# A nanobody on Vibrio 5-hydroxyisourate hydrolase, edit by edit

The most distinctive feature of this site was an arginine that shared its patch with two histidines: a spot of positive charge beside an otherwise mostly greasy and neutral surface. The target was 5-hydroxyisourate hydrolase from Vibrio, an enzyme of urate breakdown, and the binder was a nanobody. Structures and rankings alike were computed; nobody measured binding, so every outcome below is a forecast.

Target sequence: MPTISCHVLDTAQGLPAPNIDVSLFVLGQQQPIATGITDIDGRVVLDTSNQSIESNTLQLRFYTADYCLAQYKSAFYPFVDVHFTVDPEQRYHIPLLLSPYAYSTYRGS

Starting nanobody: QVQLVESGGGLVQPGGSLRLSCAASGFTFSRSDMYWVRQAPGKGPEWLSHMKPGSGAIKYTDSVKGRFTISRDNAKNTLYLQMNSLKPDDTAVYYCVALVFGDDPEFYWGQGTQVTVSS

Co-folded model of the target and the binder:
Amino acid sequence: MPTISCHVLDTAQGLPAPNIDVSLFVLGQQQPIATGITDIDGRVVLDTSNQSIESNTLQLRFYTADYCLAQYKSAFYPFVDVHFTVDPEQRYHIPLLLSPYAYSTYRGS
Amino acid sequence: QVQLVESGGGLVQPGGSLRLSCAASGFTFSRSDMYWVRQAPGKGPEWLSHMKPGSGAIKYTDSVKGRFTISRDNAKNTLYLQMNSLKPDDTAVYYCVALVFGDDPEFYWGQGTQVTVSS
Repeated sequence: MPTISCHVLDTAQGLPAPNIDVSLFVLGQQQPIATGITDIDGRVVLDTSNQSIESNTLQLRFYTADYCLAQYKSAFYPFVDVHFTVDPEQRYHIPLLLSPYAYSTYRGS
Repeated sequence: QVQLVESGGGLVQPGGSLRLSCAASGFTFSRSDMYWVRQAPGKGPEWLSHMKPGSGAIKYTDSVKGRFTISRDNAKNTLYLQMNSLKPDDTAVYYCVALVFGDDPEFYWGQGTQVTVSS
């Protein structure tokens, strides 16, 4: 089972982005296989230990709407979806660098 | 290791000016978002200014817009804050902050430099 961690930073404010709901899906499934909420440092780990994953493609959904409304007064990105491929027993760290009208992500370690 | 070292703080009278410097090392300075943040006694941190890398956008909080100017010199790995028309409410510790990418992205803070505006 892959280990998935996330780190959300608000690059417009220079602060971590706490209290963002994050869901992990197997591509094509409507129910998440793991969920979490970013902590005060903008971090969350999606626990997949009780899941059987047959697909090699996962999707993260960062539910950014409430954060963006509170901090930017608008939610141009009400959520952000990130698709990535996985191998069994690998660790994946997925940062999200968020601002009002841009985001970026990359595979960390 | 990432290092940010602020300097140029001190005691200044209202209406005066100071120029703060932040010497950076241990990361690719020219590719980093840079920020100035201050913290007054008994208060939380207050974001002041943000400068994107390259010829990217510069933004200021309203309370310092028109009085403070952020700049950088990539050849010297140094960030600057020119502070003019200083007021007693500007009294705080001023921090240089960098967004550094790598295995995990993070905001790194310097140790800060004290600015005191008083007659």

Numbering simply counts along each chain, not by an antibody scheme. The arginine was R43 of the target, and its histidine neighbors were H7 and H93. In the starting model, D104 and E106 of the nanobody's CDR3 loop both formed salt bridges with R43. Between them sat P105, lying over the target's L9, P95, L97 and Y106. Further along CDR3, F107 reached L9, G14 and L15, while D103 bonded to S109. Y35 in CDR1 and the framework residue W47 covered the stretch from T11 to G14.

Each mutant below was built on the baseline, the best design so far. An edit was carried forward only if its mutant ranked higher.

Mutant 1: Y35F. Y35, in CDR1, hydrogen-bonded through its side chain to the backbone of the target's T11 and packed against G14. Benchmarked against the baseline, the Y35F mutant was predicted to rank lower for binding, so Y35 stayed. F35 made only slight contact with T11. Phenylalanine is tyrosine without the hydroxyl, so the lost hydrogen bond was the likely cost.

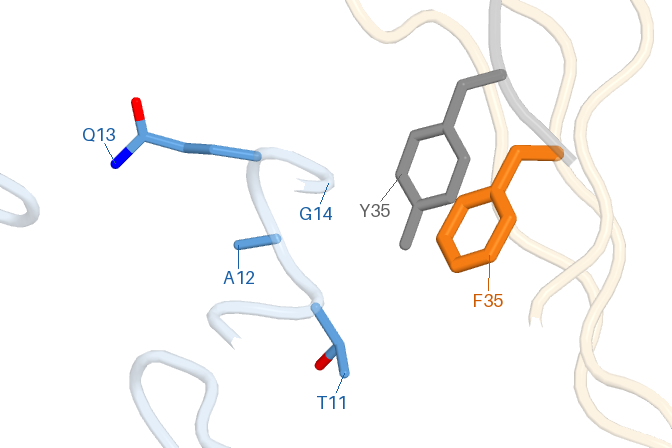
Y35F in close-up, with the old side chain gray, the new one orange and the target's T11, A12, Q13 and G14 blue. These views use one predicted model apiece and draw its polar contacts as dashes; the text follows the consensus of the predictions, so the two can differ.

Mutant 2: P105A. P105, in CDR3, packed on the target's L9, P95, L97 and Y106, and its backbone hydrogen-bonded to H7. On the matter of P105A, predicted binding suffered, and the baseline was unchanged. A105 kept the backbone bond to H7 and added one to Y106, but of the greasy contacts only Y106 remained. Alanine's small side chain probably left too much of that surface uncovered.

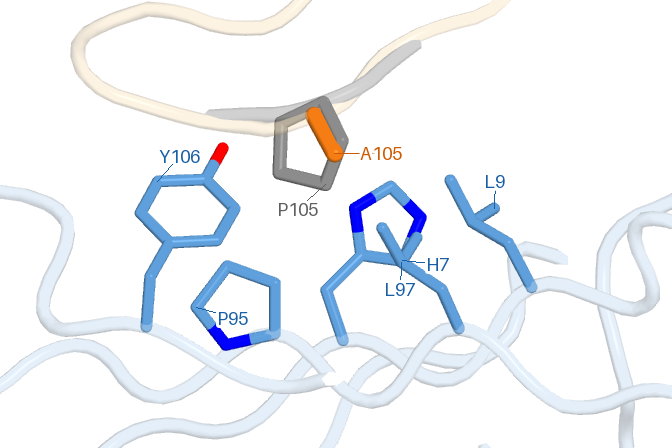
P105A beside the target's H7, L9, P95, L97 and Y106.

Mutant 3: H50R. H50, in CDR2, lay at the edge of the interface, just grazing the target's T11 and A12. If H50R had gone ahead, the baseline would have been by far the better predicted binder, so H50 was kept. R50 still grazed T11, and nearby L99 lost its packing on L97. These small changes don't account for so large a drop; arginine's extra bulk and charge may have been unwelcome there.

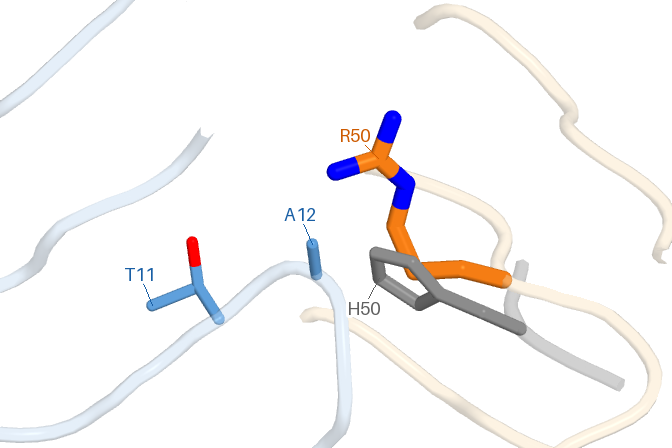
H50R beside the target's T11 and A12.

Mutant 4: D104S. D104, in CDR3, formed a salt bridge with the target's R43 and both hydrogen-bonded to and packed on H7 and H93. Benchmarked against the baseline, the D104S mutant was predicted to rank far lower for binding, and D104 stayed. The model could not place S104 reliably, so its contacts can't be read. Serine carries no charge, so it could not have replaced the salt bridge, which probably mattered.

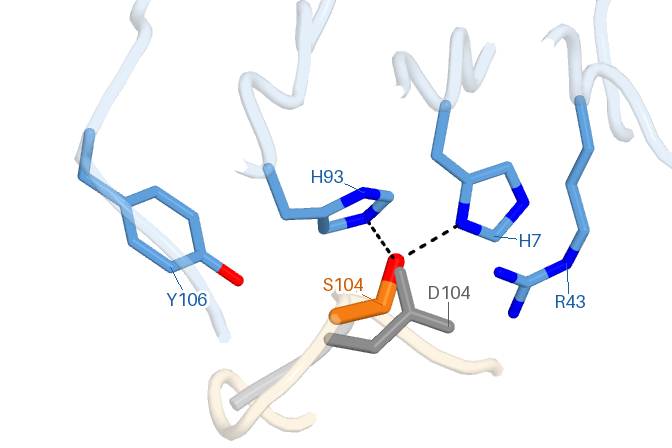
D104S beside the target's H7, R43, H93 and Y106.

Mutant 5: E106P. E106, also in CDR3, made the other salt bridge with the target's R43. On the matter of E106P, predicted binding suffered badly, and E106 stayed. Here too the model gave no trustworthy placement for the new residue. Proline is uncharged and cannot pair with an arginine, which is the simplest explanation.

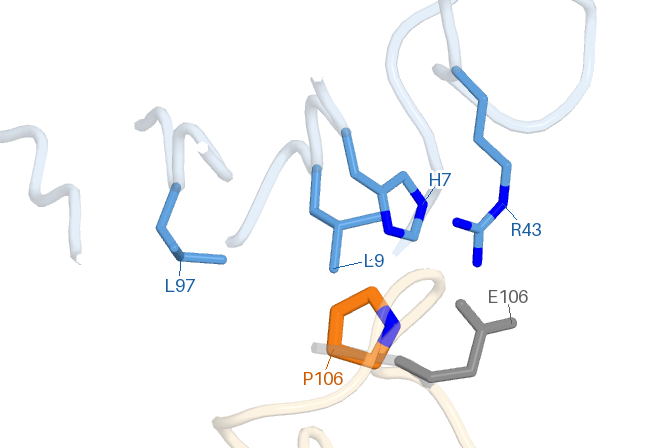
E106P, laid onto the earlier design's pose, beside the target's H7, L9, R43 and L97.

Mutant 6: F101I. F101, in CDR3, packed on the target's L97 and Y106. If F101I went ahead, the baseline would be outperformed as a predicted binder, so I101 was carried forward. I101 still packed on both residues. Elsewhere, L99 let go of L97 and P105 let go of Y106, so the contact list alone doesn't explain the gain. Perhaps a slimmer greasy side chain simply fitted better here than a phenyl ring.

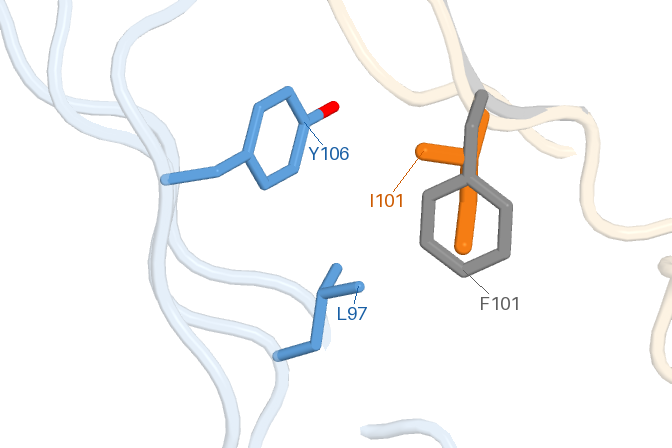
F101I beside the target's L97 and Y106.

Mutant 7: K52E with G102M. K52, in CDR2, had no steady contact with the target; G102, in CDR3, hydrogen-bonded through its backbone to the target's Y106. Benchmarked against the baseline, the K52E and G102M mutant was predicted to rank higher for binding, and both edits were carried forward. E52 still had no steady contact, and M102 kept the same backbone bond. The contacts don't explain the improvement, and because the edits arrived together, neither can be given the credit.

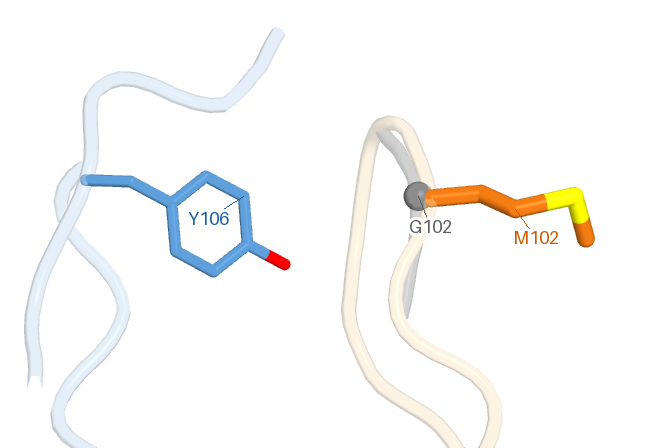
G102M beside the target's Y106.

Mutant 8: P105V. In the new baseline, P105 packed on the target's L9, P95 and L97, with its backbone bonded to H7. On the matter of P105V, predicted binding suffered badly, and proline stayed. Yet V105 kept all of those contacts and added packing on H7, while D104 gained a backbone bond to Y106. Contacts therefore don't explain the loss. Valine lacks proline's rigid ring, which may have helped to hold the loop.

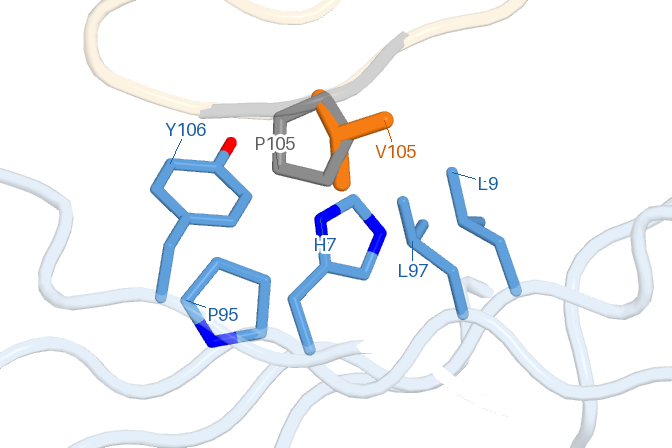
P105V beside the target's H7, L9, P95, L97 and Y106.

Mutant 9: I101L. I101 packed on the target's L97 and Y106. If I101L had gone ahead, the baseline would have been roughly matched as a predicted binder; with no clear gain, I101 was kept. L101 packed on L97 but no longer on Y106. Leucine and isoleucine are alike in size and greasiness, which probably explains the near tie.

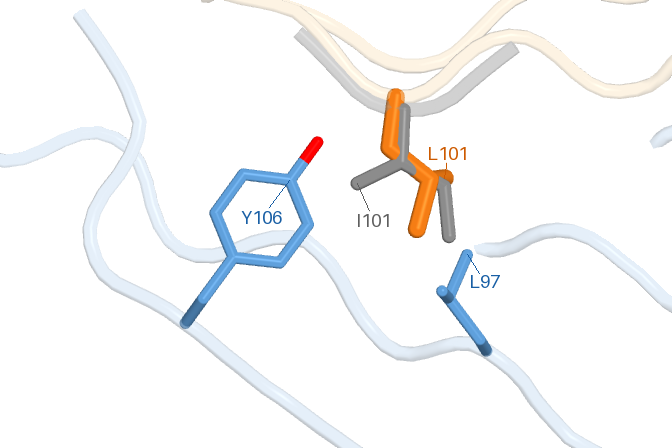
I101L beside the target's L97 and Y106.

Mutant 10: I101W. The same residue, I101, was edited again, with its packing on the target's L97 and Y106 at stake. Benchmarked against the baseline, the I101W mutant was predicted to rank far lower for binding, and I101 stayed. W101 actually touched more: it kept L97 and Y106, reached S104, and made a backbone hydrogen bond to Y106. More contact did not mean a better rank; tryptophan was probably too bulky for this spot.

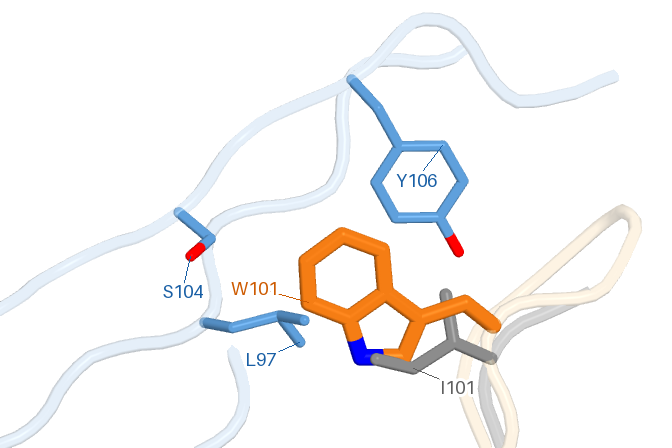
I101W beside the target's L97, S104 and Y106.

Mutant 11: F107M. F107, near the end of CDR3, packed on the target's L9, G14 and L15. On the matter of F107M, predicted binding suffered badly, and F107 stayed. M107 packed on G14 alone. Methionine is greasy but has no aromatic ring, so it may have filled this surface less well.

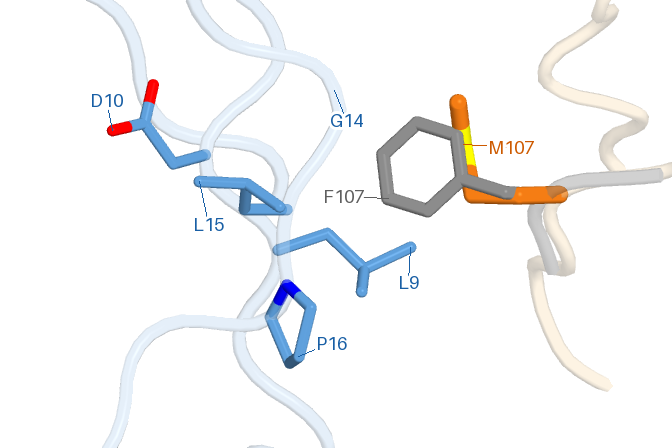
F107M beside the target's L9, D10, G14, L15 and P16.

Mutant 12: F107R. Again F107 stood to lose its packing on the target's L9, G14 and L15. If F107R had gone ahead, the baseline would have been much the better predicted binder, so phenylalanine stayed. The R107 side chain hydrogen-bonded to the backbone of G14, and W47 moved onto G14 as well, but P105 lost its backbone bond to H7. A charged side chain is a poor substitute for a greasy ring beside leucines, and one new hydrogen bond apparently did not compensate.

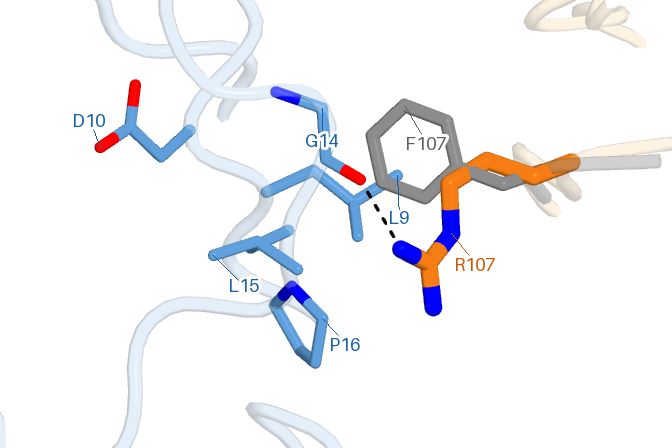
F107R beside the target's L9, D10, G14, L15 and P16.

Mutant 13: D103Y with D104Y. D103 packed on and hydrogen-bonded to the target's S109, including a bond between the two backbones. D104 held its salt bridge with R43, its hydrogen bonds to H7 and H93, and packing on H93. Benchmarked against the baseline, the D103Y and D104Y mutant was predicted to rank far lower for binding, and both aspartates stayed. Neither tyrosine could be placed with confidence. The pair removed two negative charges near R43, a likely problem, though the share owed to D103 is unknown.

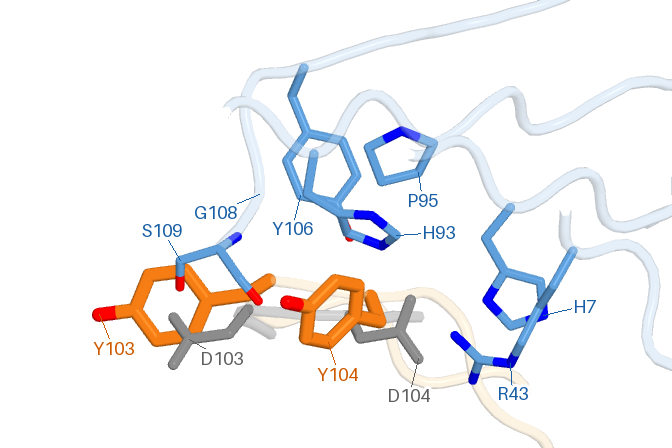
D103Y and D104Y, laid onto the earlier design's pose, beside the target's H7, R43, H93, P95, Y106, G108 and S109.

Mutant 14: F107Q. The residue at stake was once more F107, on the target's L9, G14 and L15. On the matter of F107Q, predicted binding suffered badly, and the edit was dropped. Q107 packed on G14 and its side chain bonded to that residue's backbone, while D33 gained T11 and W47 gained G14. Against that, P105 lost its backbone bond to H7 and E106 its salt bridge with R43. A polar side chain probably could not replace the ring's greasy contact with L9 and L15.

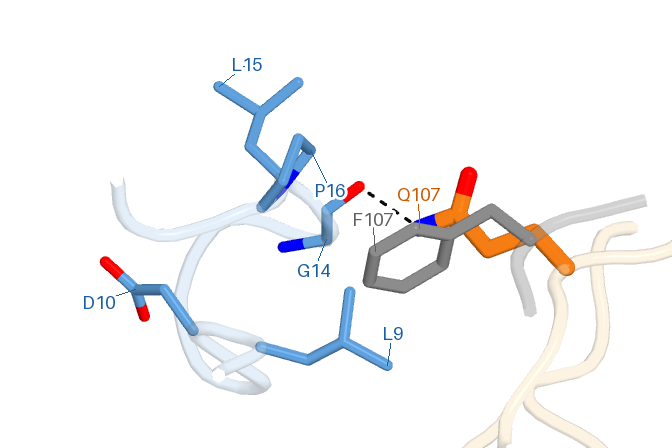
F107Q beside the target's L9, D10, G14, L15 and P16.

Mutant 15: I101K. I101 still packed on the target's L97 and Y106. If I101K went ahead, the baseline would be outperformed as a predicted binder, so K101 was carried forward. K101 packed on the same residues, and W47 gained contact with L15. Lysine has a long, slim hydrocarbon stretch below its charge, which may be how it kept the greasy contacts.

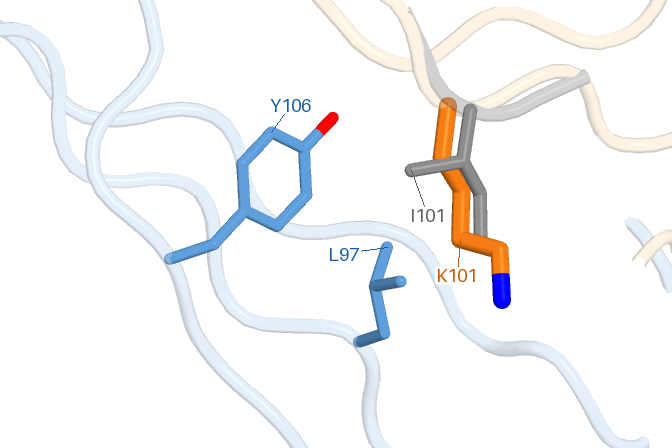
I101K beside the target's L97 and Y106.

Mutant 16: Y35G with L99P. Y35 still bonded to the backbone of the target's T11 and packed on G14; L99, in CDR3, packed on T11. Benchmarked against the baseline, the Y35G and L99P mutant was predicted to rank far lower for binding, and both old residues stayed. Neither new residue had a reliable placement. Glycine has no side chain to make Y35's contacts, which probably hurt, but the pair leaves the effect of L99P unresolved.

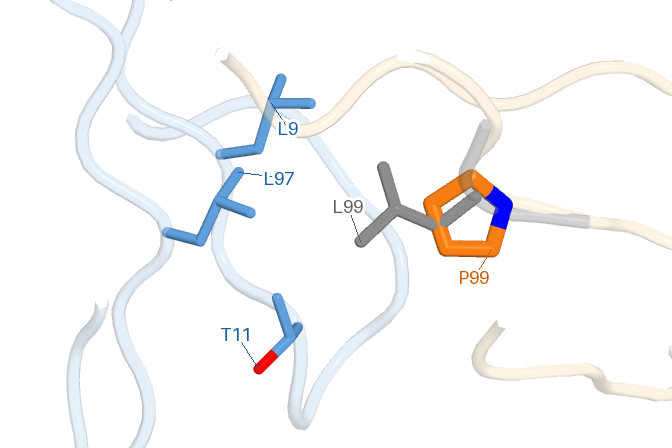
L99P, laid onto the earlier design's pose, beside the target's L9, T11 and L97.

Mutant 17: L99I with F107Y. L99 packed on the target's T11, and F107 on L9, G14 and L15. On the matter of L99I and F107Y, predicted binding suffered badly, and neither edit was kept. I99 held T11 and added L9. Y107 kept all of F107's packing and hydrogen-bonded through its side chain to the backbones of D10 and L15. W47 exchanged L15 for G14, and H50 now packed on T11. The contacts don't explain the fall, nor can it be assigned to either edit.

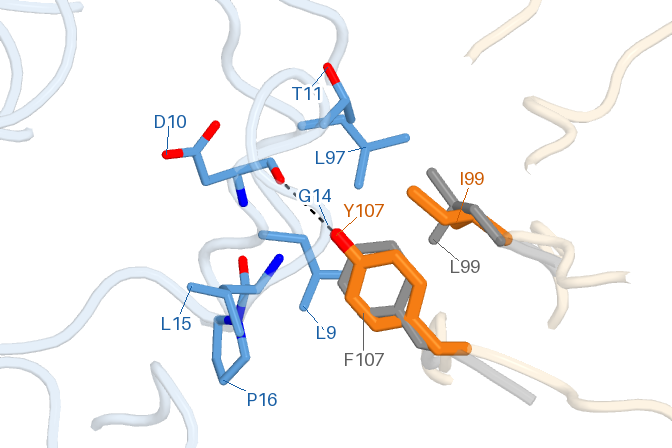
L99I and F107Y beside the target's L9, D10, T11, G14, L15, P16 and L97.

Mutant 18: F107L. F107 was edited alone, with its packing on the target's L9, G14 and L15 in question. If F107L had gone ahead, the baseline would have been by far the better predicted binder, so F107 stayed. L107 packed only on G14. D104 gained packing on H7, but W47 lost L15, P105 its backbone bond to H7, and E106 its salt bridge with R43. Leucine is greasy but smaller than phenylalanine and has no ring, so it probably covered too little.

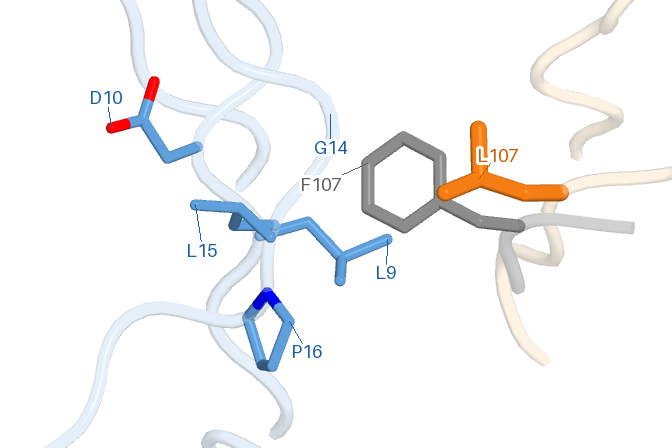
F107L beside the target's L9, D10, G14, L15 and P16.

Mutant 19: F107D. The starting point was the same F107, packed on the target's L9, G14 and L15. Benchmarked against the baseline, the F107D mutant was predicted to rank far lower for binding, and the edit was not kept. D107 only skimmed G14. D104 again picked up H7, while W47 lost L15, P105 its bond to H7, and E106 its salt bridge. A short, charged side chain is a poor match for a greasy surface, the likely reason for the drop.

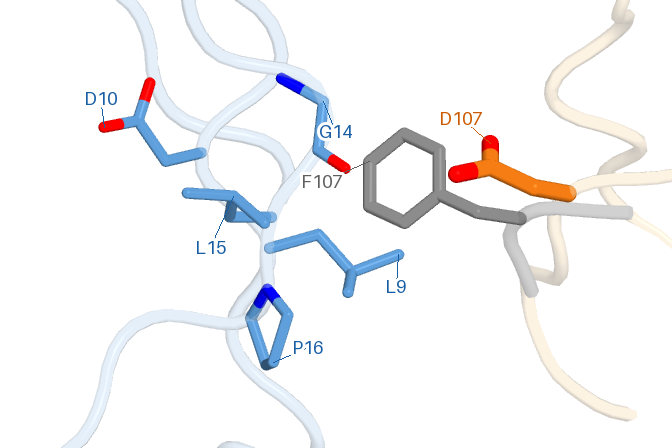
F107D beside the target's L9, D10, G14, L15 and P16.

The overall best was therefore the I101K mutant, which differed from the starting nanobody by K52E, F101K and G102M. It was predicted to rank far better than the start.

Final nanobody: QVQLVESGGGLVQPGGSLRLSCAASGFTFSRSDMYWVRQAPGKGPEWLSHMEPGSGAIKYTDSVKGRFTISRDNAKNTLYLQMNSLKPDDTAVYYCVALVKMDDPEFYWGQGTQVTVSS

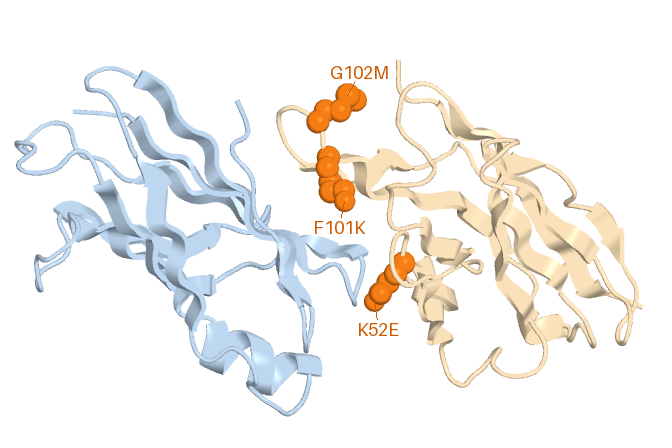
The whole final complex, with the target pale blue, the binder pale orange and the side chains that differ from the start as orange spheres.

What does this target want from a binder? Around its R43, H7 and H93, the predictions favor negative charge. D104 and E106 both reached R43, and losing either charge went with a large predicted drop. D103, on the target's S109, is probably worth keeping too, but it was only tested together with D104.

Over the target's L9, G14 and L15, they favor phenylalanine at 107. Smaller greasy, polar and charged replacements all fell far behind. Tyrosine did as well, though only alongside L99I, so its own effect is uncertain. At 105 they favor proline: alanine lost greasy contacts, while valine kept them and still did worse. At 35 they favor tyrosine, whose hydroxyl appears to earn its place at T11.

Position 101, over the target's L97 and Y106, was the most adaptable. Slim side chains suited it: isoleucine ranked above phenylalanine, leucine about equal to isoleucine, and lysine higher still, while bulky tryptophan fell far behind. At 50, histidine is the safer choice over arginine. K52E and G102M helped as a pair for reasons the contacts don't show, and L99 was never tested alone.

The predictions advise against removing the acids near R43, putting polar or charged groups at 107, and adding bulk at 101. They also carry a caution: mutants that kept or gained contacts sometimes ranked far lower, so a longer contact list is not by itself evidence of a better binder.